User: The target is a response regulator from a Cyclobacteriaceae bacterium.

Target sequence: MSKVLLVDDEEDICILLSQILAKEGFETTYVLNLEDARERLSTERYDSAFIDLNLPDGIGSQLIPLIKEKDSDTKVIVISAFDSGLAKASKEGADYLIKKPFSRSIVLSALNDLDLR

Starting binder sequence: MIRFRNIEDGEARRFAERIAELALSVEHNPELEEKLRKLIEEAFSGYDLKVSGKIPDPNGDVYGLVYLDRFLLAVDVTEDSIEITLVR

Modelled complex:
Amino acid sequence: MSKVLLVDDEEDICILLSQILAKEGFETTYVLNLEDARERLSTERYDSAFIDLNLPDGIGSQLIPLIKEKDSDTKVIVISAFDSGLAKASKEGADYLIKKPFSRSIVLSALNDLDLR
Amino acid sequence: MIRFRNIEDGEARRFAERIAELALSVEHNPELEEKLRKLIEEAFSGYDLKVSGKIPDPNGDVYGLVYLDRFLLAVDVTEDSIEITLVR
């Protein structure tokens, strides 16, 4: 079963995204801040990660090199309300970009485009 | 079709059934989310209630969260189905 890490300080988003992904057969774990994400990544590898850029304790794109160093095959999906944040995340190695607000169909399209389903 | 997932608690089941009934009473169109939210807020006005978690859908589907007393319910309404899941 593919493992997914969700990183977003909006817990409602994490819960709803977890439900979408669970229906697609993914095992999800979510954290609400950068520090907790770093801790999870230190102890476990994931097949993909959905990362919000605006976290209470830092910028989520800081996780990209940590994720890629642990497993370069891990797909990183960055979510942001701002176009400038998305462009920066692309330069930092994000595999897919989603603009907030996003729909269920956009999430499913990301999975298809990355060959995760 | 109506489905209740992960709902073993009798009170949570009664809440979920009421929400499904409200969802059935509203036409499936882009205004469904707003109308359903208002109906839920009216029906449960005496409870510890928060309706949250909007994922927009151009088809008029609804996918959101209802915090109702100690329960958290995920509500998923499409043209053909209503599915309510007890999250916790």

Expert: All structures and outcomes here are computed predictions, not measurements.

User: The first mutant combines the binder swaps Lys50→Gln, Leu65→Met, Asp76→Pro and Thr85→Ile. On the target, Leu65 packs against Asp12, Ile15 and Leu16, Asp76 pairs with Lys23 and Arg104, Lys50 grazes Asp12, and Thr85 grazes Gln19. Is affinity gained or lost?

Expert: Predicted affinity drops sharply, with no reliable placement, so the starting design remains the template. Proline removes a charge and may disrupt its strand, but any of these swaps could contribute.

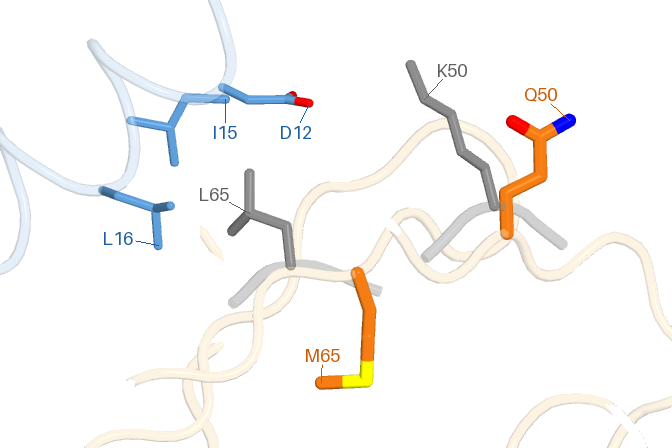
Leu65→Met and Lys50→Gln are overlaid on the earlier pose near target Asp12, Ile15 and Leu16, with old side chains gray, new ones orange and target residues blue. Here and below, any dashes link polar atoms that lie close in one sampled model; only those that persist from model to model count as bonds in the text.

User: Take Gly64→Arg with Leu65→Ile, where the glycine brushes target Leu16. Which binds more tightly, mutant or template?

Expert: The template, by a wide predicted margin. The mutant has no dependable pose. Isoleucine branches closer to the backbone and may fit poorly, or arginine may crowd its surroundings.

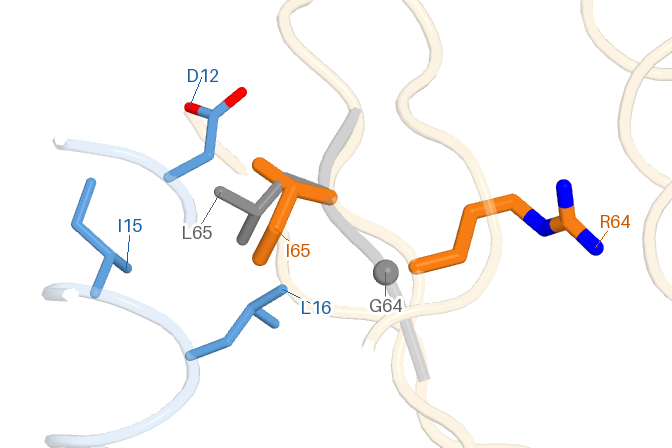
Leu65→Ile and Gly64→Arg are overlaid on the earlier pose by target Asp12, Ile15 and Leu16.

User: Lys54 has no lasting target contact, while Tyr63 rests on target Leu16 and Ile20. With Lys54→Val and Tyr63→Phe, would binding stay the same?

Expert: No, it is predicted to increase, making this the template. Val54 packs against target Leu16, Phe102 and Ser103, and Phe63 adds target Gln19 and Arg104 to the ring's contacts. Binder Asp57 also gains a hydrogen bond to target Ser103. Less polar side chains plausibly suit this greasy patch, though the credit cannot be divided.

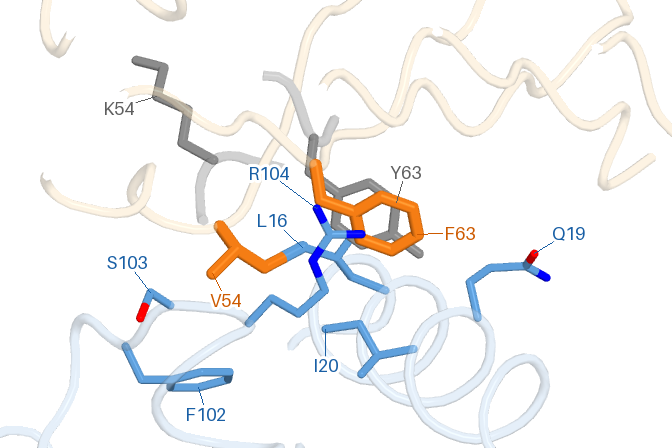
Tyr63→Phe and Lys54→Val appear with target Leu16, Gln19, Ile20, Phe102, Ser103 and Arg104.

User: Leu49 is off the interface, and Pro56 skims target Ser103. After Leu49→Val and Pro56→Lys, does the binder attach better?

Expert: Yes, it attaches better in the model, and both swaps are kept. Val49 makes no steady contact and Lys56 only skims the target. Binder Val54 loses some packing, but Ile55 regains target Leu16 and Asp57 hydrogen-bonds to target Arg104's backbone. Removing proline may let the strand settle differently.

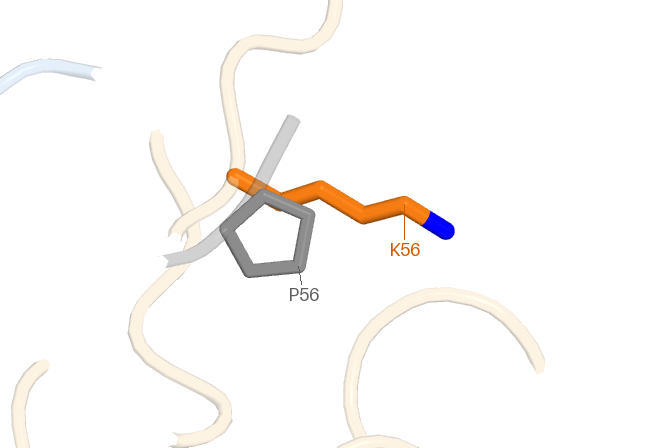
Pro56→Lys is shown, with no target residue close enough to draw.

User: Could Asn29→Gly, in a loop with no stable target contact, tighten the hold?

Expert: Yes, the predicted hold is tighter, and Gly29 joins the template. It stays off the interface, while binder Asp57 gains packing against target Arg104. Glycine might ease the loop's turn, so the effect is probably indirect.

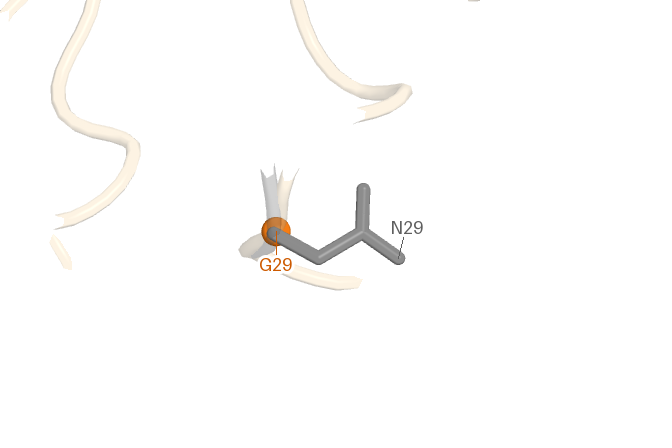
Asn29→Gly is shown, with no target residue within drawing range.

User: Here Arg5 has no steady partner, and Phe63 lies against target Leu16, Gln19 and Ile20. Do Arg5→His and Phe63→Asp gain or lose affinity?

Expert: They lose predicted affinity. His5 finds no partner. Asp63 keeps target Ile20 and forms a salt bridge with target Arg104, but gives up Leu16 and Gln19. The charge pair probably cannot replace the ring's packing.

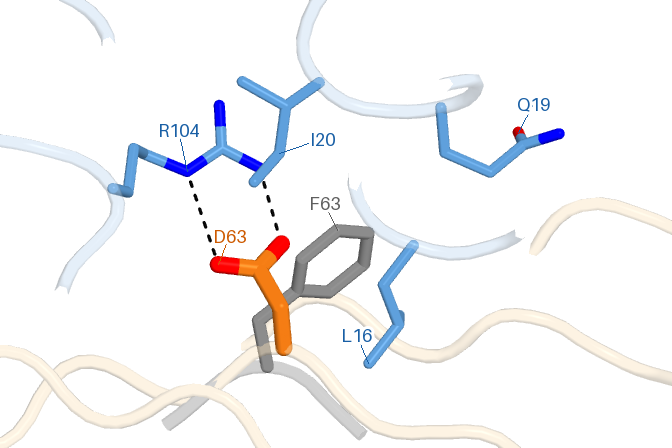
Phe63→Asp appears with target Leu16, Gln19, Ile20 and Arg104.

User: Consider Pro58→Arg, Leu65→Met, Tyr67→Met and Leu72→Gln. Besides Leu65's packing, Tyr67 hydrogen-bonds to target Asp12, Pro58 grazes target Ser103 and Ser105, and Leu72 grazes target Ile15. Does mutant or template bind more tightly?

Expert: The template is predicted to bind far more tightly, and the mutant cannot be placed reliably. Methionine lacks tyrosine's hydroxyl, so the grip around target Asp12 may suffer, although no swap is isolated.

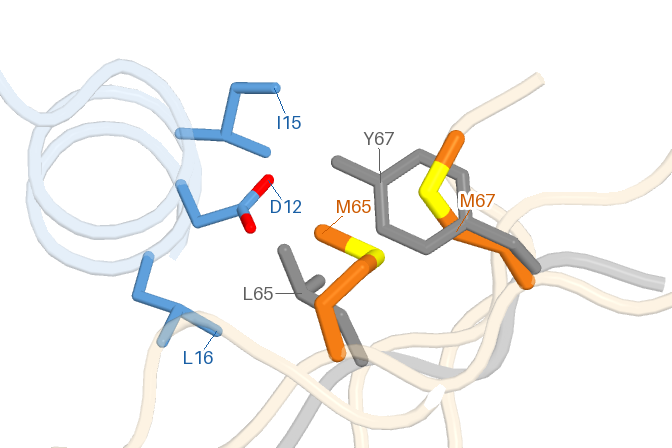
Leu65→Met and Tyr67→Met appear with target Asp12, Ile15 and Leu16.

User: Would binding be unchanged by Arg14→Lys, Glu33→Tyr, Gly64→Phe and Arg70→Glu? Of these positions, only Gly64 touches the target, lightly, at Leu16.

Expert: No, predicted binding increases, and all four enter the template. Phe64 still only brushes target Leu16 and the others remain off the interface, so the contacts do not explain the gain.

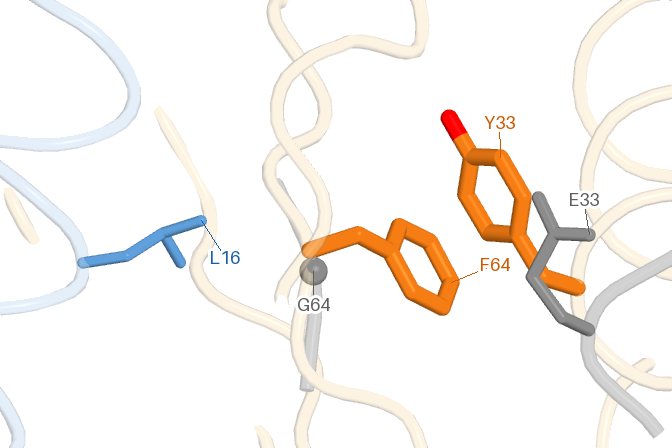
Gly64→Phe and Glu33→Tyr are shown with target Leu16.

User: Next come Gly53→Glu, Phe63→Arg, Phe64→Met and Leu65→Arg. All four old residues meet target Leu16, Gly53 and Phe64 only faintly. Does this mutant attach better?

Expert: No, it is predicted to attach far less well and has no trustworthy pose. Burying new charges against a hydrophobic stretch of the target's helix is the likely cost.

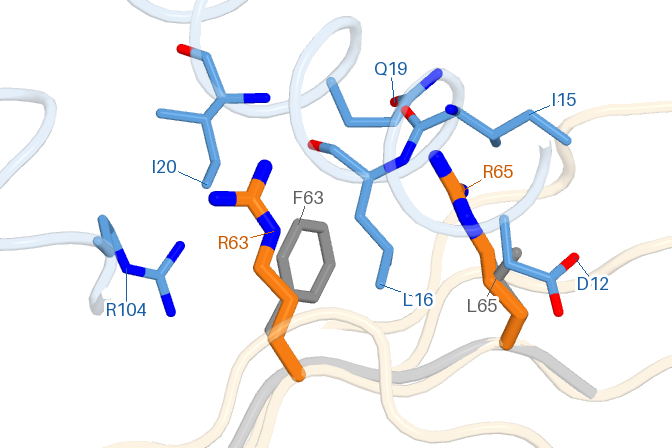
Phe63→Arg and Leu65→Arg are overlaid on the earlier pose by target Asp12, Ile15, Leu16, Gln19, Ile20 and Arg104.

User: Ile55 nestles against target Leu16, Phe102 and Ser103, while Leu65 covers target Asp12, Ile15 and Leu16. Could Ile55→Pro with Leu65→Ala give a tighter hold?

Expert: No, the computed hold is much looser, with no convincing placement. Both swaps shrink side chains around target Leu16, and proline may also distort the strand.

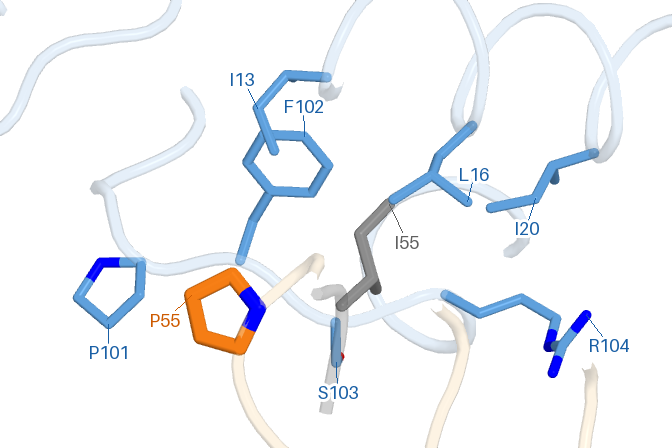
Ile55→Pro is overlaid on the earlier pose near target Leu16, Ile20, Phe102 and Ser103.

User: Arg5 now sits near the like charge of target Lys23, and Leu72 packs against target Ile15. Is affinity gained or lost with Arg5→Trp and Leu72→Thr?

Expert: Neither, by prediction, so the template stays. Trp5 and Thr72 make no lasting target contact. Both positions may be peripheral, or their effects may cancel.

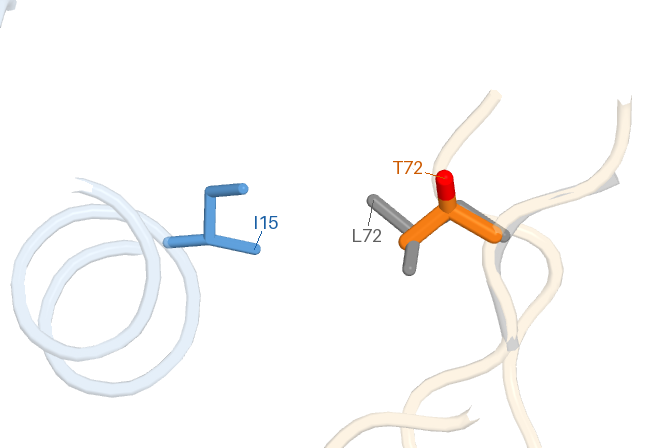
Leu72→Thr appears with target Ile15.

User: Compare the template with Leu65→Tyr plus Glu83→Lys. The leucine lies on the target's helix, and the glutamate pairs with target Lys23. Which binds more tightly?

Expert: The template, by a large predicted margin, and the mutant's position is uncertain. Tyrosine may be too bulky here, and Lys83 could turn attraction to target Lys23 into repulsion.

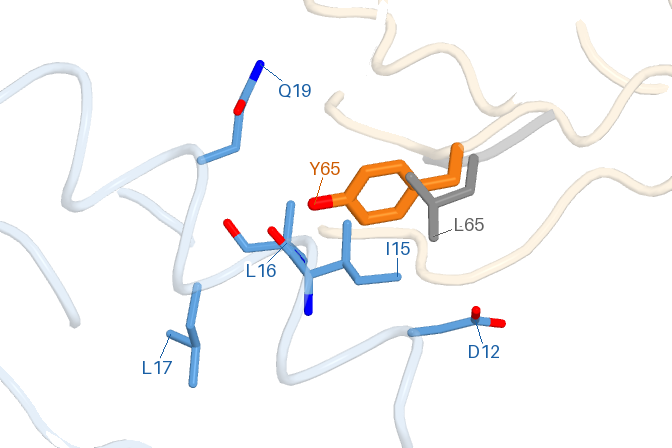
Leu65→Tyr appears with target Asp12, Ile15, Leu16, Leu17 and Gln19.

User: If Arg5→Met were the only difference, removing that positive charge near target Lys23, would binding remain the same?

Expert: Yes, predicted binding is about the same, and the swap is not kept. Met5 has no steady partner, which suggests the repulsion costs little.

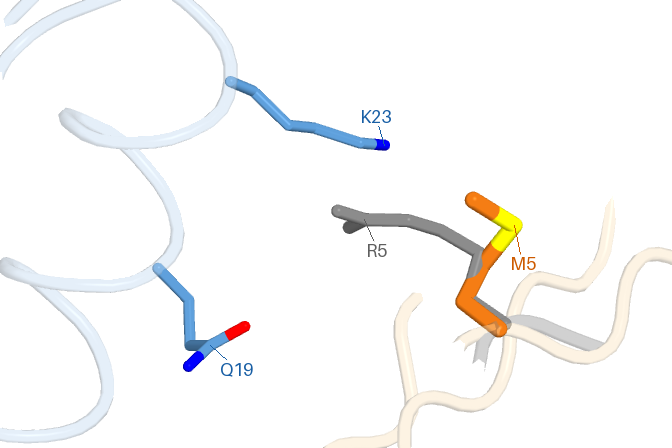
Arg5→Met appears with target Gln19 and Lys23.

User: Does the binder attach better after Phe63→Tyr and Tyr67→Leu? Phe63 covers target Leu16, Gln19 and Ile20, and Tyr67 both packs against and hydrogen-bonds to target Asp12.

Expert: No, it attaches less well in the model. Tyr63 keeps the ring's contacts, but Leu67 loses target Asp12, and binder Leu72 leaves target Ile15. That points toward position 67, though the added hydroxyl at 63 may also matter.

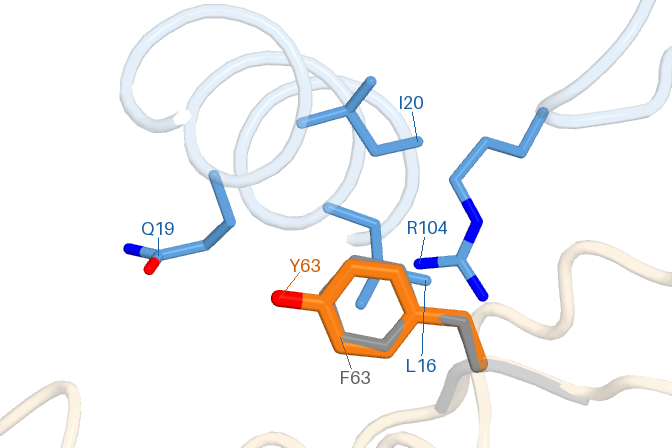
Phe63→Tyr appears with target Leu16, Gln19, Ile20 and Arg104.

User: Asp57 hydrogen-bonds to the backbone of target Arg104 and Ser105, and to the serine's side chain. Could Asp57→Lys tighten the hold?

Expert: No, the predicted hold is far looser. Lys57 merely grazes target Ser103 and Ser105. Aspartate can accept hydrogen bonds from backbone NH groups at the start of a helix, whereas lysine cannot and probably also repels target Arg104.

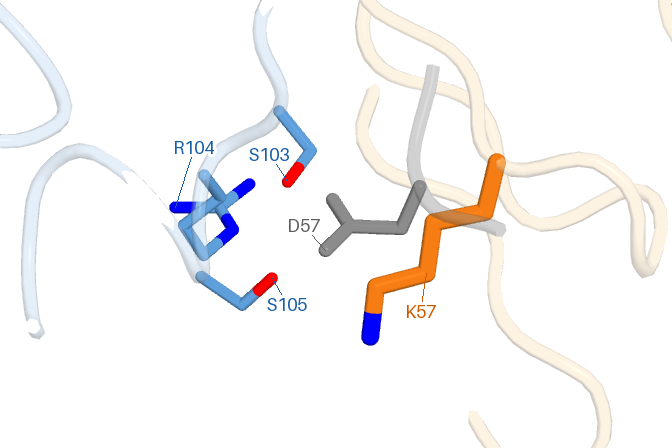
Asp57→Lys appears with target Ser103, Arg104 and Ser105.

User: Does Ile55→Trp alone gain or lose affinity, given the isoleucine's packing against target Leu16, Phe102 and Ser103?

Expert: It loses a great deal of predicted affinity. Trp55 reaches target Leu16, Leu17, Ile20, Phe102, Arg104 and Val107. Binder Asp57 gains a salt bridge with target Arg104 but loses a hydrogen bond to target Ser105. Despite its wider contacts, the large ring probably disturbs the fit.

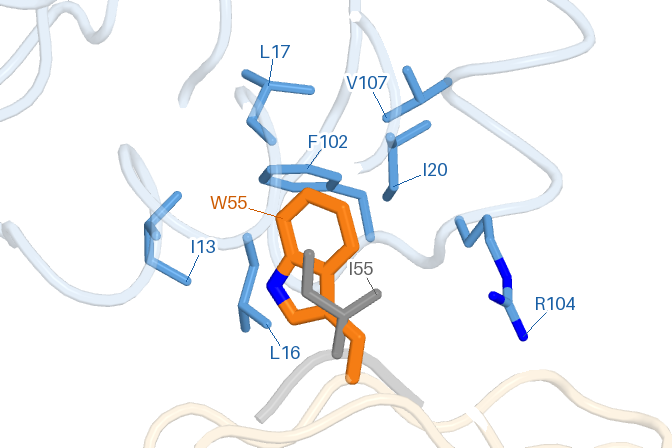
Ile55→Trp appears among target Ile13, Leu16, Leu17, Ile20, Phe102, Arg104 and Val107.

User: Which design is best overall?

Expert: The template carrying Arg14→Lys, Asn29→Gly, Glu33→Tyr, Leu49→Val, Lys54→Val, Pro56→Lys, Tyr63→Phe, Gly64→Phe and Arg70→Glu. It is predicted to bind far better than the start, with a confidently modelled interface.

Final sequence: MIRFRNIEDGEARKFAERIAELALSVEHGPELYEKLRKLIEEAFSGYDVKVSGVIKDPNGDVFFLVYLDEFLLAVDVTEDSIEITLVR

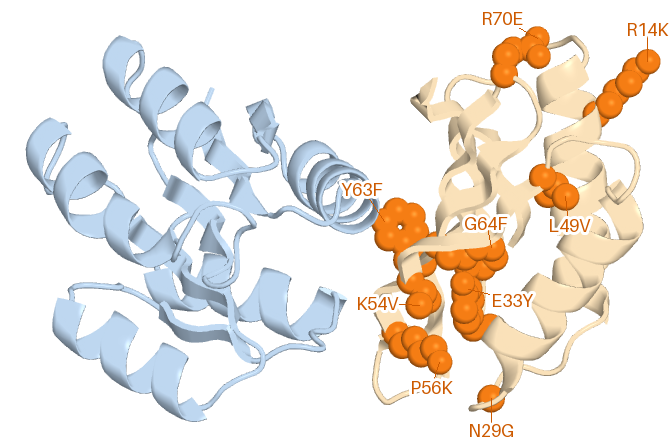
The final complex shows the target in pale blue, the binder in pale orange and side chains that differ from the start as orange spheres.

User: What does this target want from a binder?

Expert: The predictions favor hydrophobic side chains of matching size around target Leu16: isoleucine at binder position 55, phenylalanine at 63 and leucine at 65. Every mutant replacing Leu65 fares far worse, though each carries other swaps.

Around that core, they favor binder Asp57 against the backbone of target Arg104 and Ser105, and the hydroxyls of binder Ser52 and Tyr67 facing target Asp12. Binder Asp76 and Glu83 pair with target Arg104 and Lys23 respectively, although neither is tested alone. Binder position 5 appears tolerant.

They argue against a bulky ring at 55, a positive charge at 57 and, less directly, charges in the hydrophobic core or prolines in the contacting strands.